# Designing a minibinder against a Cryptosporidium SRP9 domain

Let us begin with a phenylalanine. It sits on the last helix of our target, an SRP9 domain-containing protein from Cryptosporidium, in a hydrophobic patch beside the edge of a β-sheet.

Here is the target sequence: MVLFHDFREFETAGYSLYSENPTKTKLVIKIQKSKGNRLSLRITNNKHSVSHYYKTTKINQDIERLKELFSLFLN

And here is the starting binder, 78 residues long: EEEEEHHHHLPPVVNVSLSKKEGTIEIHLSLDPSKAFTRRRFRSLVERTIKKEKDKTAAMIMIRILTKLYEVYRAKNQ

This is the structural model for those sequences.
Amino acid sequence: MVLFHDFREFETAGYSLYSENPTKTKLVIKIQKSKGNRLSLRITNNKHSVSHYYKTTKINQDIERLKELFSLFLN
Amino acid sequence: EEEEEHHHHLPPVVNVSLSKKEGTIEIHLSLDPSKAFTRRRFRSLVERTIKKEKDKTAAMIMIRILTKLYEVYRAKNQ
Repeated sequence: MVLFHDFREFETAGYSLYSENPTKTKLVIKIQKSKGNRLSLRITNNKHSVSHYYKTTKINQDIERLKELFSLFLN
Repeated sequence: EEEEEHHHHLPPVVNVSLSKKEGTIEIHLSLDPSKAFTRRRFRSLVERTIKKEKDKTAAMIMIRILTKLYEVYRAKNQ
């Protein structure tokens, strides 16, 4: 599991996982209530058990960034 | 549900599920060509979030995320 501090690096890595096996790639979005409702994003591919994740710090900016991930994941 | 009469050409679909464990709320998103992210399914997920999550702030955040996801899905499947 690889942690990214930069959203674009996370997005690029996630696209690579998606490209390898689109039907087995998952995006998991967590709301961590104990951390002040922080978002945690994880893209995982079951083919080789590879996962990448990103921890967010500003909820409103992070929700807007999710549009980019959704656009990528949906095509 | 609101479905077109030409279901043999289903748009790319998204499997969306909600889970709760250890003080977190999770949205699991994966591509599943056998399932559509319909308006009915979107509303059902929103209703479940409102009903099952006691933390109103967390629930509203989840609903905002689901709404954003649905908006993107609609735009790509017009």

That phenylalanine is target Phe70. The binder's second strand pairs with the sheet edge along target Leu27, Ile29 and Ile31, while its second helix covers the patch, out to target Leu74.

Each trial makes one or more changes to the best binder so far, which we call the reference. Every structure and outcome here is computed, so treat them as plausible predictions that no experiment has checked.

## The helix face and the paired strand

Trial 1, E26V/I61T/K68N/V72D, ranks far lower than the starting design. On the binder's helix, Asn68 loses the lysine's salt bridge to target Glu64, and Thr61 no longer reaches target Asn37. Binder Asp72 hydrogen-bonds to target Ser71 but gives up the valine's packing against Phe70 and Leu74. On the strand, binder Val26 still meets target Lys30. A more polar helix probably suits this oily surface poorly, though we cannot single out one change.

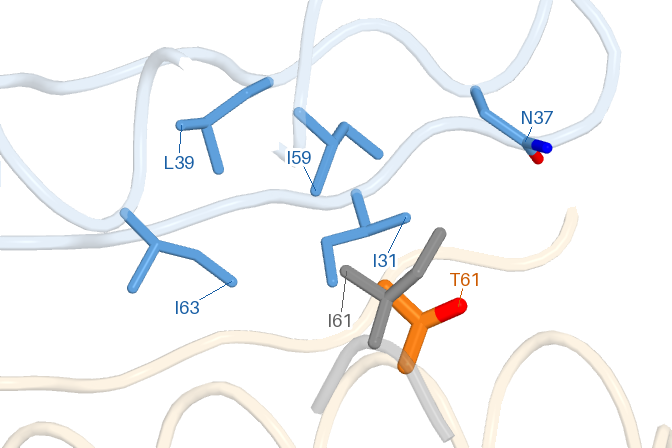
Binder change I61T, with the old side chain in gray, the new one in orange, and target residues including Ile31, Asn37 and Ile59 in blue. Here and below, any dashes link polar atoms that lie close in one sampled model; only those that persist from model to model count as bonds in the text.

Trial 2, H28M/K76L, is predicted to diminish binding. Binder Met28, on the strand, keeps target Val28 and adds Lys26, while binder Leu76 rests against target Leu74 as the lysine does. The cost may lie elsewhere: binder Leu31 loses target Phe73, and binder Val72 loses target Leu74.

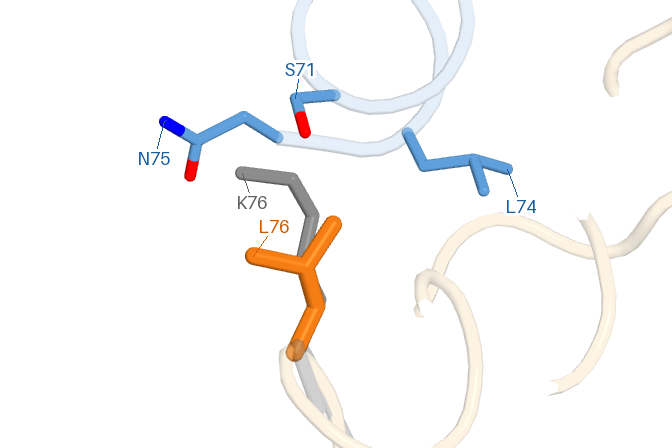
Binder change K76L beside target Ser71, Leu74 and Asn75.

Trial 3, L29I/K68R, is predicted to be advantageous and becomes the reference. Binder Ile29 preserves the leucine's backbone hydrogen bond to target Leu27 and its packing with Leu27 and Phe70. Binder Arg68 retains the salt bridge to target Glu64 and the contacts with Ile63 and Lys67, and now also reaches Phe70. Arginine's longer reach may be what helps, but the changes arrive together.

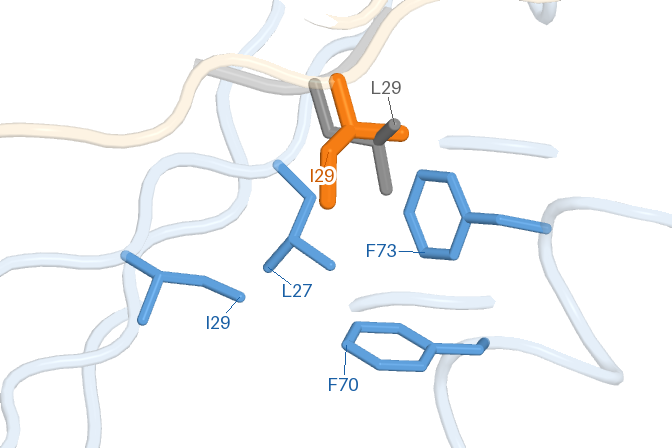
Binder change L29I among target Leu27, Ile29, Phe70 and Phe73.

In trial 4, S30L ranks lower. The binder's serine, at the end of the strand, only grazes target Thr25 and Lys26, whereas leucine lies against Lys24 and Lys26. Binder Ile65 meanwhile loses target Leu39. A leucine among lysines may offer too little to offset that hydrophobic contact.

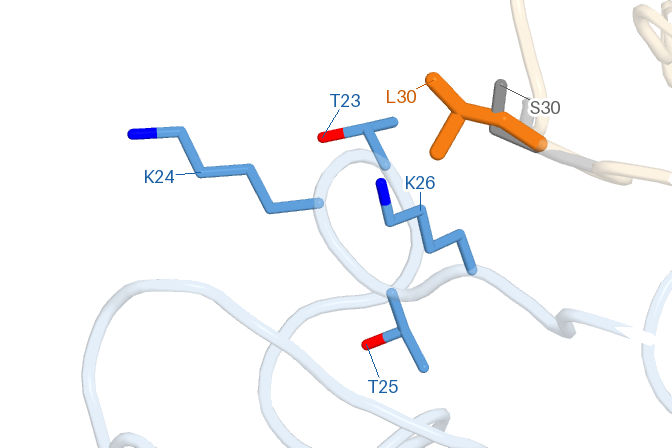
Binder change S30L near target Thr23, Lys24, Thr25 and Lys26.

Trial 5, L69V, is predicted to be tolerated, ranking about level with the reference, which we keep. Either side chain at this position on the binder's helix touches target Phe70, so the smaller one apparently suffices.

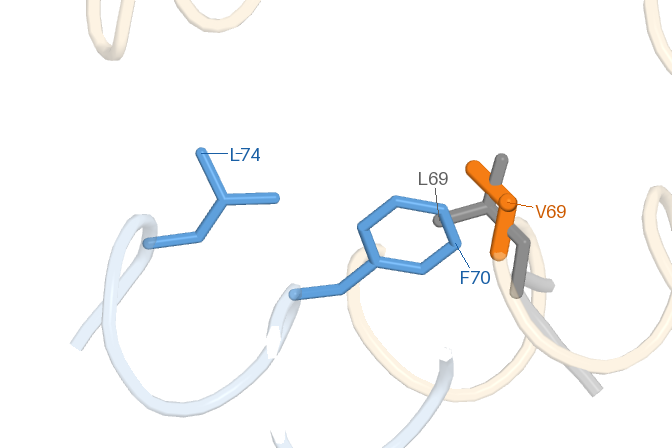
Binder change L69V with target Phe70 and Leu74.

## The flanking loops and the hydrophobic center

Trial 6, P12I/S30D/L31N/M62Y, leaves the ranking about the same and is not carried forward. Binder Ile12 settles against target Leu74, which the proline hardly reaches. Binder Tyr62 keeps the methionine's contact with target Ile31, adding a hydrogen bond to its backbone and packing against Lys30. However, binder Asn31 loosens the leucine's hold on target Tyr18 and Pro22, and binder Asp30 stays peripheral. Gains and losses may cancel.

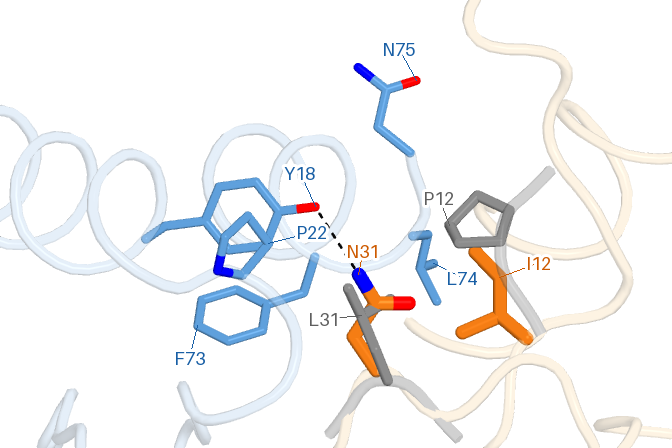
Binder changes L31N and P12I with target Tyr18, Pro22, Phe73 and Leu74.

Trial 7, E26A/L69W, is predicted to be damaging. Binder Ala26 keeps target Lys30 but loses Val28, and it removes a negative charge from beside that lysine. Binder Trp69 adds target Leu74 to the existing Phe70 contact. Either the trimmed strand or a crowding ring could be responsible.

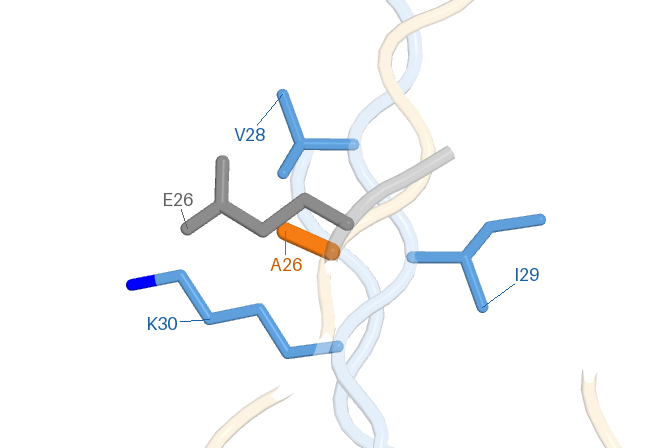
Binder change E26A opposite target Val28, Ile29 and Lys30.

Trial 8, I65F, ranks far lower. Binder Ile65 points from the helix into a pocket of target Ile29, Leu39 and Leu66. Phenylalanine keeps the first two but trades Leu66 for Leu41. Since this change comes alone, we can infer that the pocket cares about shape as well as hydrophobicity.

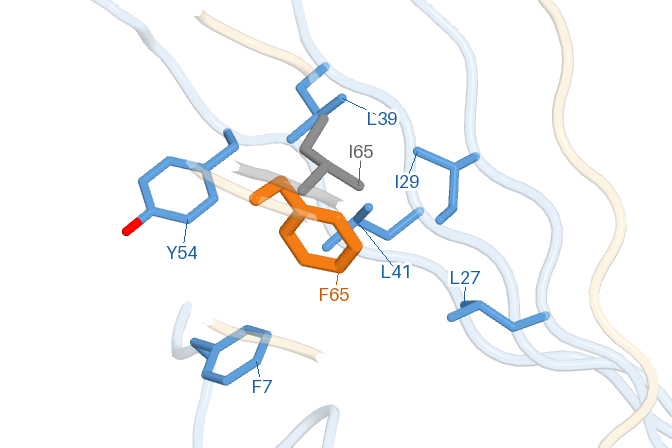
Binder change I65F, with the old binder overlaid on the new pose, among target residues including Ile29, Leu39 and Leu41.

In trial 9, E53K/K76I is predicted to diminish binding sharply. Glu53, in a binder loop, forms a salt bridge with target Lys33; a lysine there carries the same charge as that partner and makes no lasting contact. Binder Ile76 still touches target Ser71 and Leu74, which leaves the charge reversal as the likelier cause.

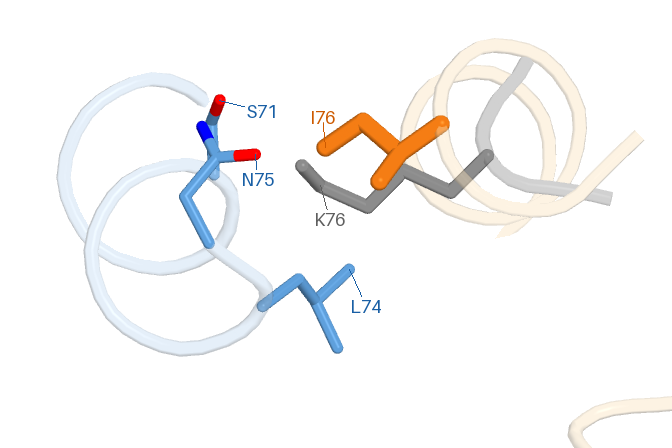
Binder change K76I beside target Ser71, Leu74 and Asn75.

Trial 10, I65M/L69M, is predicted to be strongly damaging. Both binder methionines keep the old contacts, with Met65 adding target Ile63, and Met69 adding target Ile29 and Leu66. So the contacts do not explain the result. Perhaps these flexible chains fit less well than compact, branched ones.

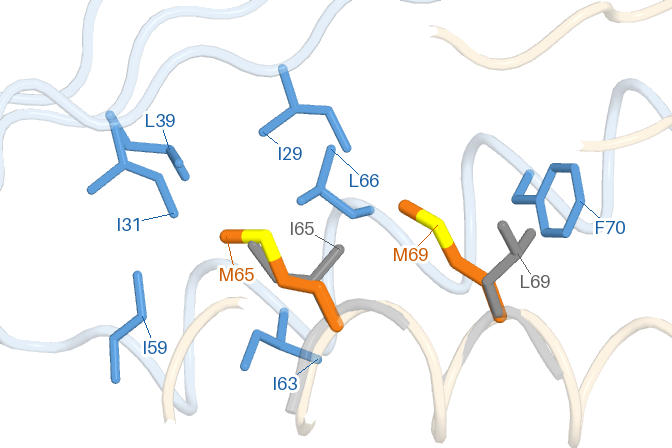
Binder changes I65M and L69M facing target Ile29, Leu39, Ile63, Leu66 and Phe70.

Trial 11, P12V/I29F/E53D/I61V, ranks lower. Binder Phe29 keeps its backbone bond to target Leu27, but its side chain leaves target Phe70 for Ile29, and binder Ile65 loses target Leu66. Binder Asp53 preserves the salt bridge, Val61 keeps the isoleucine's partners, and Val12 has no stable contact. Disturbed central packing is one plausible reading.

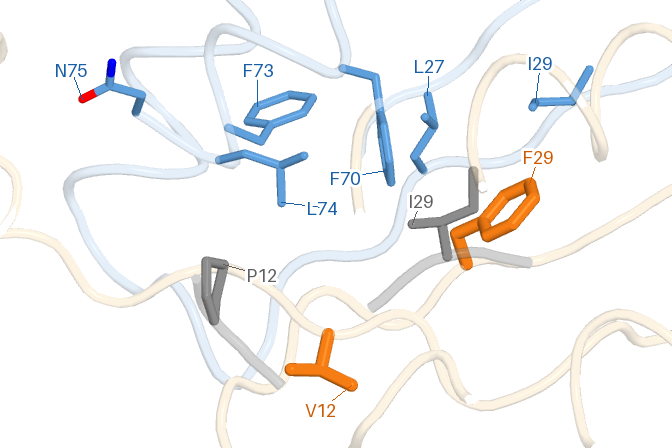
Binder changes I29F and P12V with target Leu27, Ile29, Phe70 and Leu74.

With P11L/T57A/I61V/L69M, trial 12 ranks far lower. This time binder Val61 keeps target Ile31 but loses Ile59. Binder Met69 stays on target Phe70, and binder positions 11 and 57 make little or no contact before or after. Elsewhere, binder Ile65 loses target Leu39, and the salt bridge to target Lys33 passes from binder Glu53 to Asp55. New polar contacts seem not to make up for thinner packing.

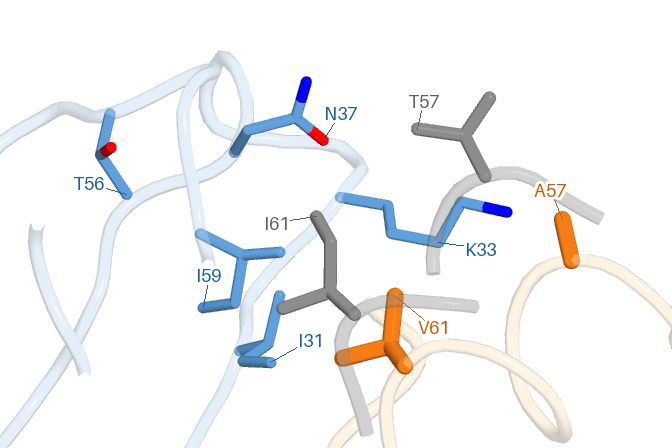
Binder changes I61V and T57A near target Ile31, Lys33, Asn37 and Ile59.

## The target's last helix

Trial 13, V72M, is predicted to boost binding, and we adopt it as the reference. Binder Met72 keeps the valine's contacts with target Phe70 and Leu74 and extends to Lys67. On the strand, binder His28 gains target Lys26 and binder Ile29 gains target Phe73, although binder Met62 and Ile65 lose some packing. In this pose, a longer nonpolar side chain appears to lie well along the target helix.

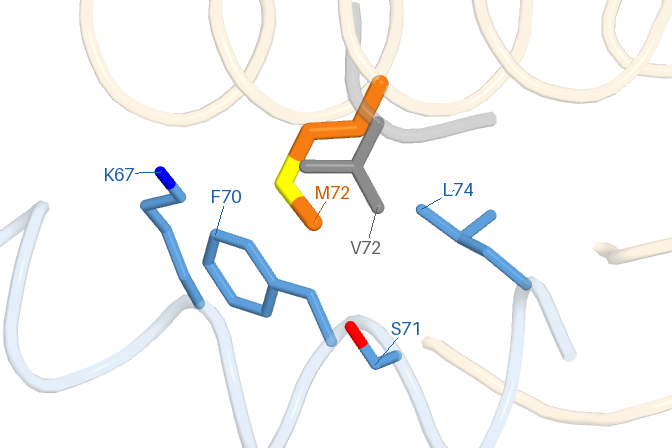
Binder change V72M against target Lys67, Phe70, Ser71 and Leu74.

Trial 14, L10F/V14T/A58G/L69H, is predicted to be severely damaging. Binder Thr14 loses the valine's contact with target Leu74, and binder Gly58 gives up the alanine's packing against target Ile31 and Lys33. Binder His69 sets a polar ring against target Phe70, while binder position 10 stays off the interface. Extra backbone hydrogen bonds appear, but lost hydrophobic cover and a helix-weakening glycine may outweigh them.

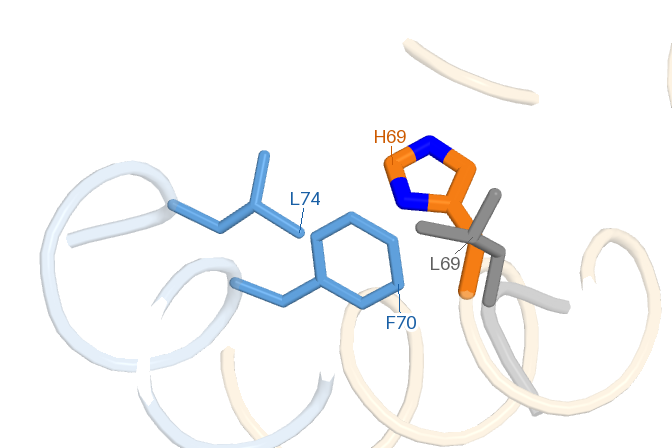
Binder change L69H with target Phe70 and Leu74.

## The sheet edge and its ends

Trial 15, E22T/I29N/T57I/M72V, ranks higher and becomes the reference. The pose shifts, with the strand pairing sliding by two residues: binder Gly23 now bonds to the backbone of target Ile31, and binder Ile25 to that of target Ile29. Binder Asn29 leaves the isoleucine's partners, target Leu27, Phe70 and Phe73, to hydrogen-bond with the backbone of Pro22 and touch Thr23.

Binder Thr22 hydrogen-bonds to target Lys33, where the glutamate has no regular partner, and binder Glu26 gains a salt bridge to target Lys26. Binder Ile57, like the threonine, only brushes target Asn37, and the restored binder Val72 meets target Ser71 and Leu74. The gain may belong to the whole new arrangement, so it does not show that valine beats methionine.

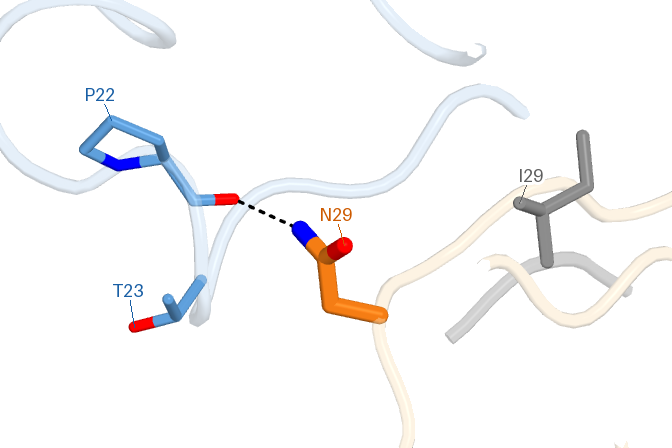
Binder change I29N, with the old binder overlaid on the new pose, beside target Pro22 and Thr23.

Trial 16, D55R/I57M, is predicted to be tolerated, with no clear gain, so the reference stands. Binder Arg55 lies against target Lys33 as the aspartate does, and binder Met57 remains marginal. Binder Asn29 gains a hydrogen bond to target Tyr18 while binder Thr22 loses its bond to target Lys33, possibly an even exchange.

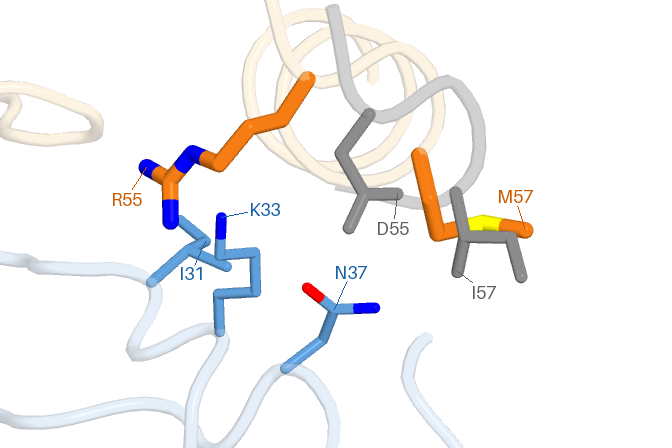
Binder changes D55R and I57M near target Ile31, Lys33 and Asn37.

Trial 17, N29L, ranks far lower. The binder's leucine bonds to the backbone of target Leu27 and packs with Leu27 and Phe73, and the strand slips back toward its earlier pairing. The asparagine's bond to target Pro22 disappears, along with the hydrogen bonds from binder Thr22, Gly23 and Ile25. This lone change suggests that asparagine holds the shifted alignment in place.

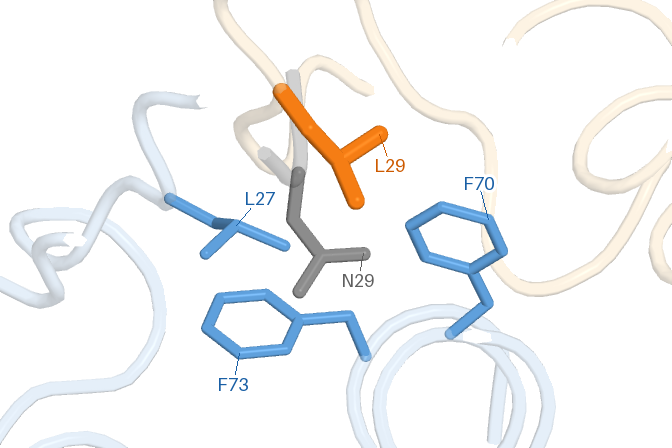
Binder change N29L, with the old binder overlaid on the new pose, beside target Leu27, Phe70 and Phe73.

In trial 18, E26Q/F37P is predicted to diminish binding greatly. Binder Gln26 still touches target Val28 but, being neutral, loses the salt bridge to Lys26. In a binder loop, Pro37 loses the phenylalanine's contact with target Leu74, and binder Tyr73 also comes away from that leucine. Either the charge or the packing could matter, and proline may reshape the loop.

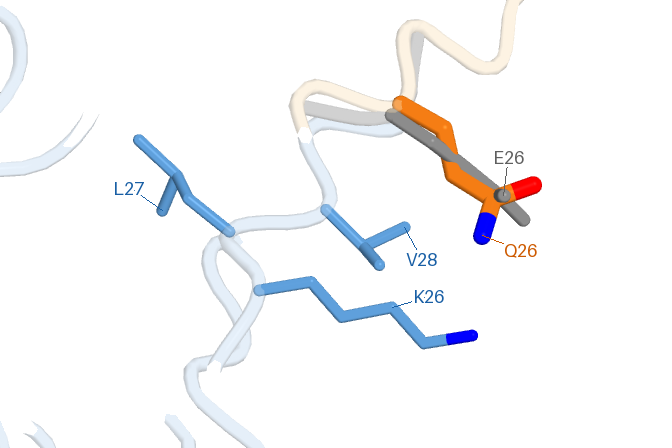
Binder change E26Q opposite target Lys26, Leu27 and Val28.

## The interface as a whole

The best design overall comes from trial 15. It differs from the start by E22T/L29N/T57I/K68R and ranks far higher, with a confidently predicted interface.

Here is its sequence: EEEEEHHHHLPPVVNVSLSKKTGTIEIHNSLDPSKAFTRRRFRSLVERTIKKEKDKIAAMIMIRILTRLYEVYRAKNQ

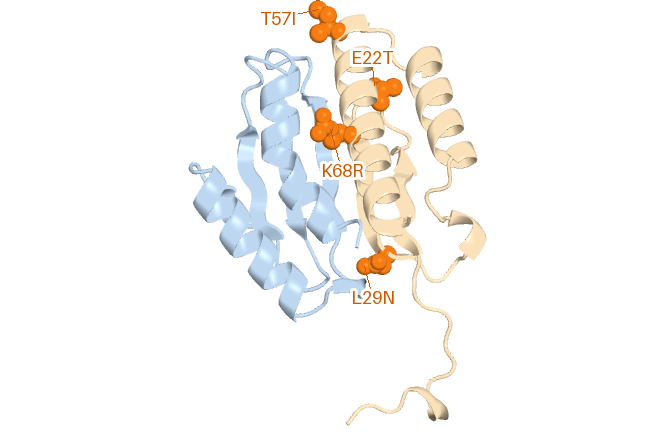
The final complex, with the target in pale blue, the binder in pale orange, and side chains that differ from the start as orange spheres.

So what does this target want? The predictions favor a strand whose Gly23, Ile25 and Ile27 pair with target Ile31, Ile29 and Leu27. They favor polar residues at either end of it, with binder Thr22 at target Lys33 and, most clearly, binder Asn29 at target Pro22. They also favor complementary charges: binder Glu26 for target Lys26, an acid at binder position 53 for target Lys33, and binder Arg68 for target Glu64.

In the center, the preference is for branched hydrophobic side chains on the binder's helix: isoleucine at 61 and 65, and leucine at 69 against target Phe70, with valine tolerated there in the earlier pose. Binder position 72 suits a nonpolar methionine or valine, while binder Val14, Phe37 and Tyr73 cover target Leu74.

The clearest things to avoid in the binder are phenylalanine at 65 and, once the strand has shifted, leucine at 29. Less certainly, because these changes come in groups, the predictions disfavor broken salt bridges, polar replacements on the helix's hydrophobic face, and methionines at 65 and 69.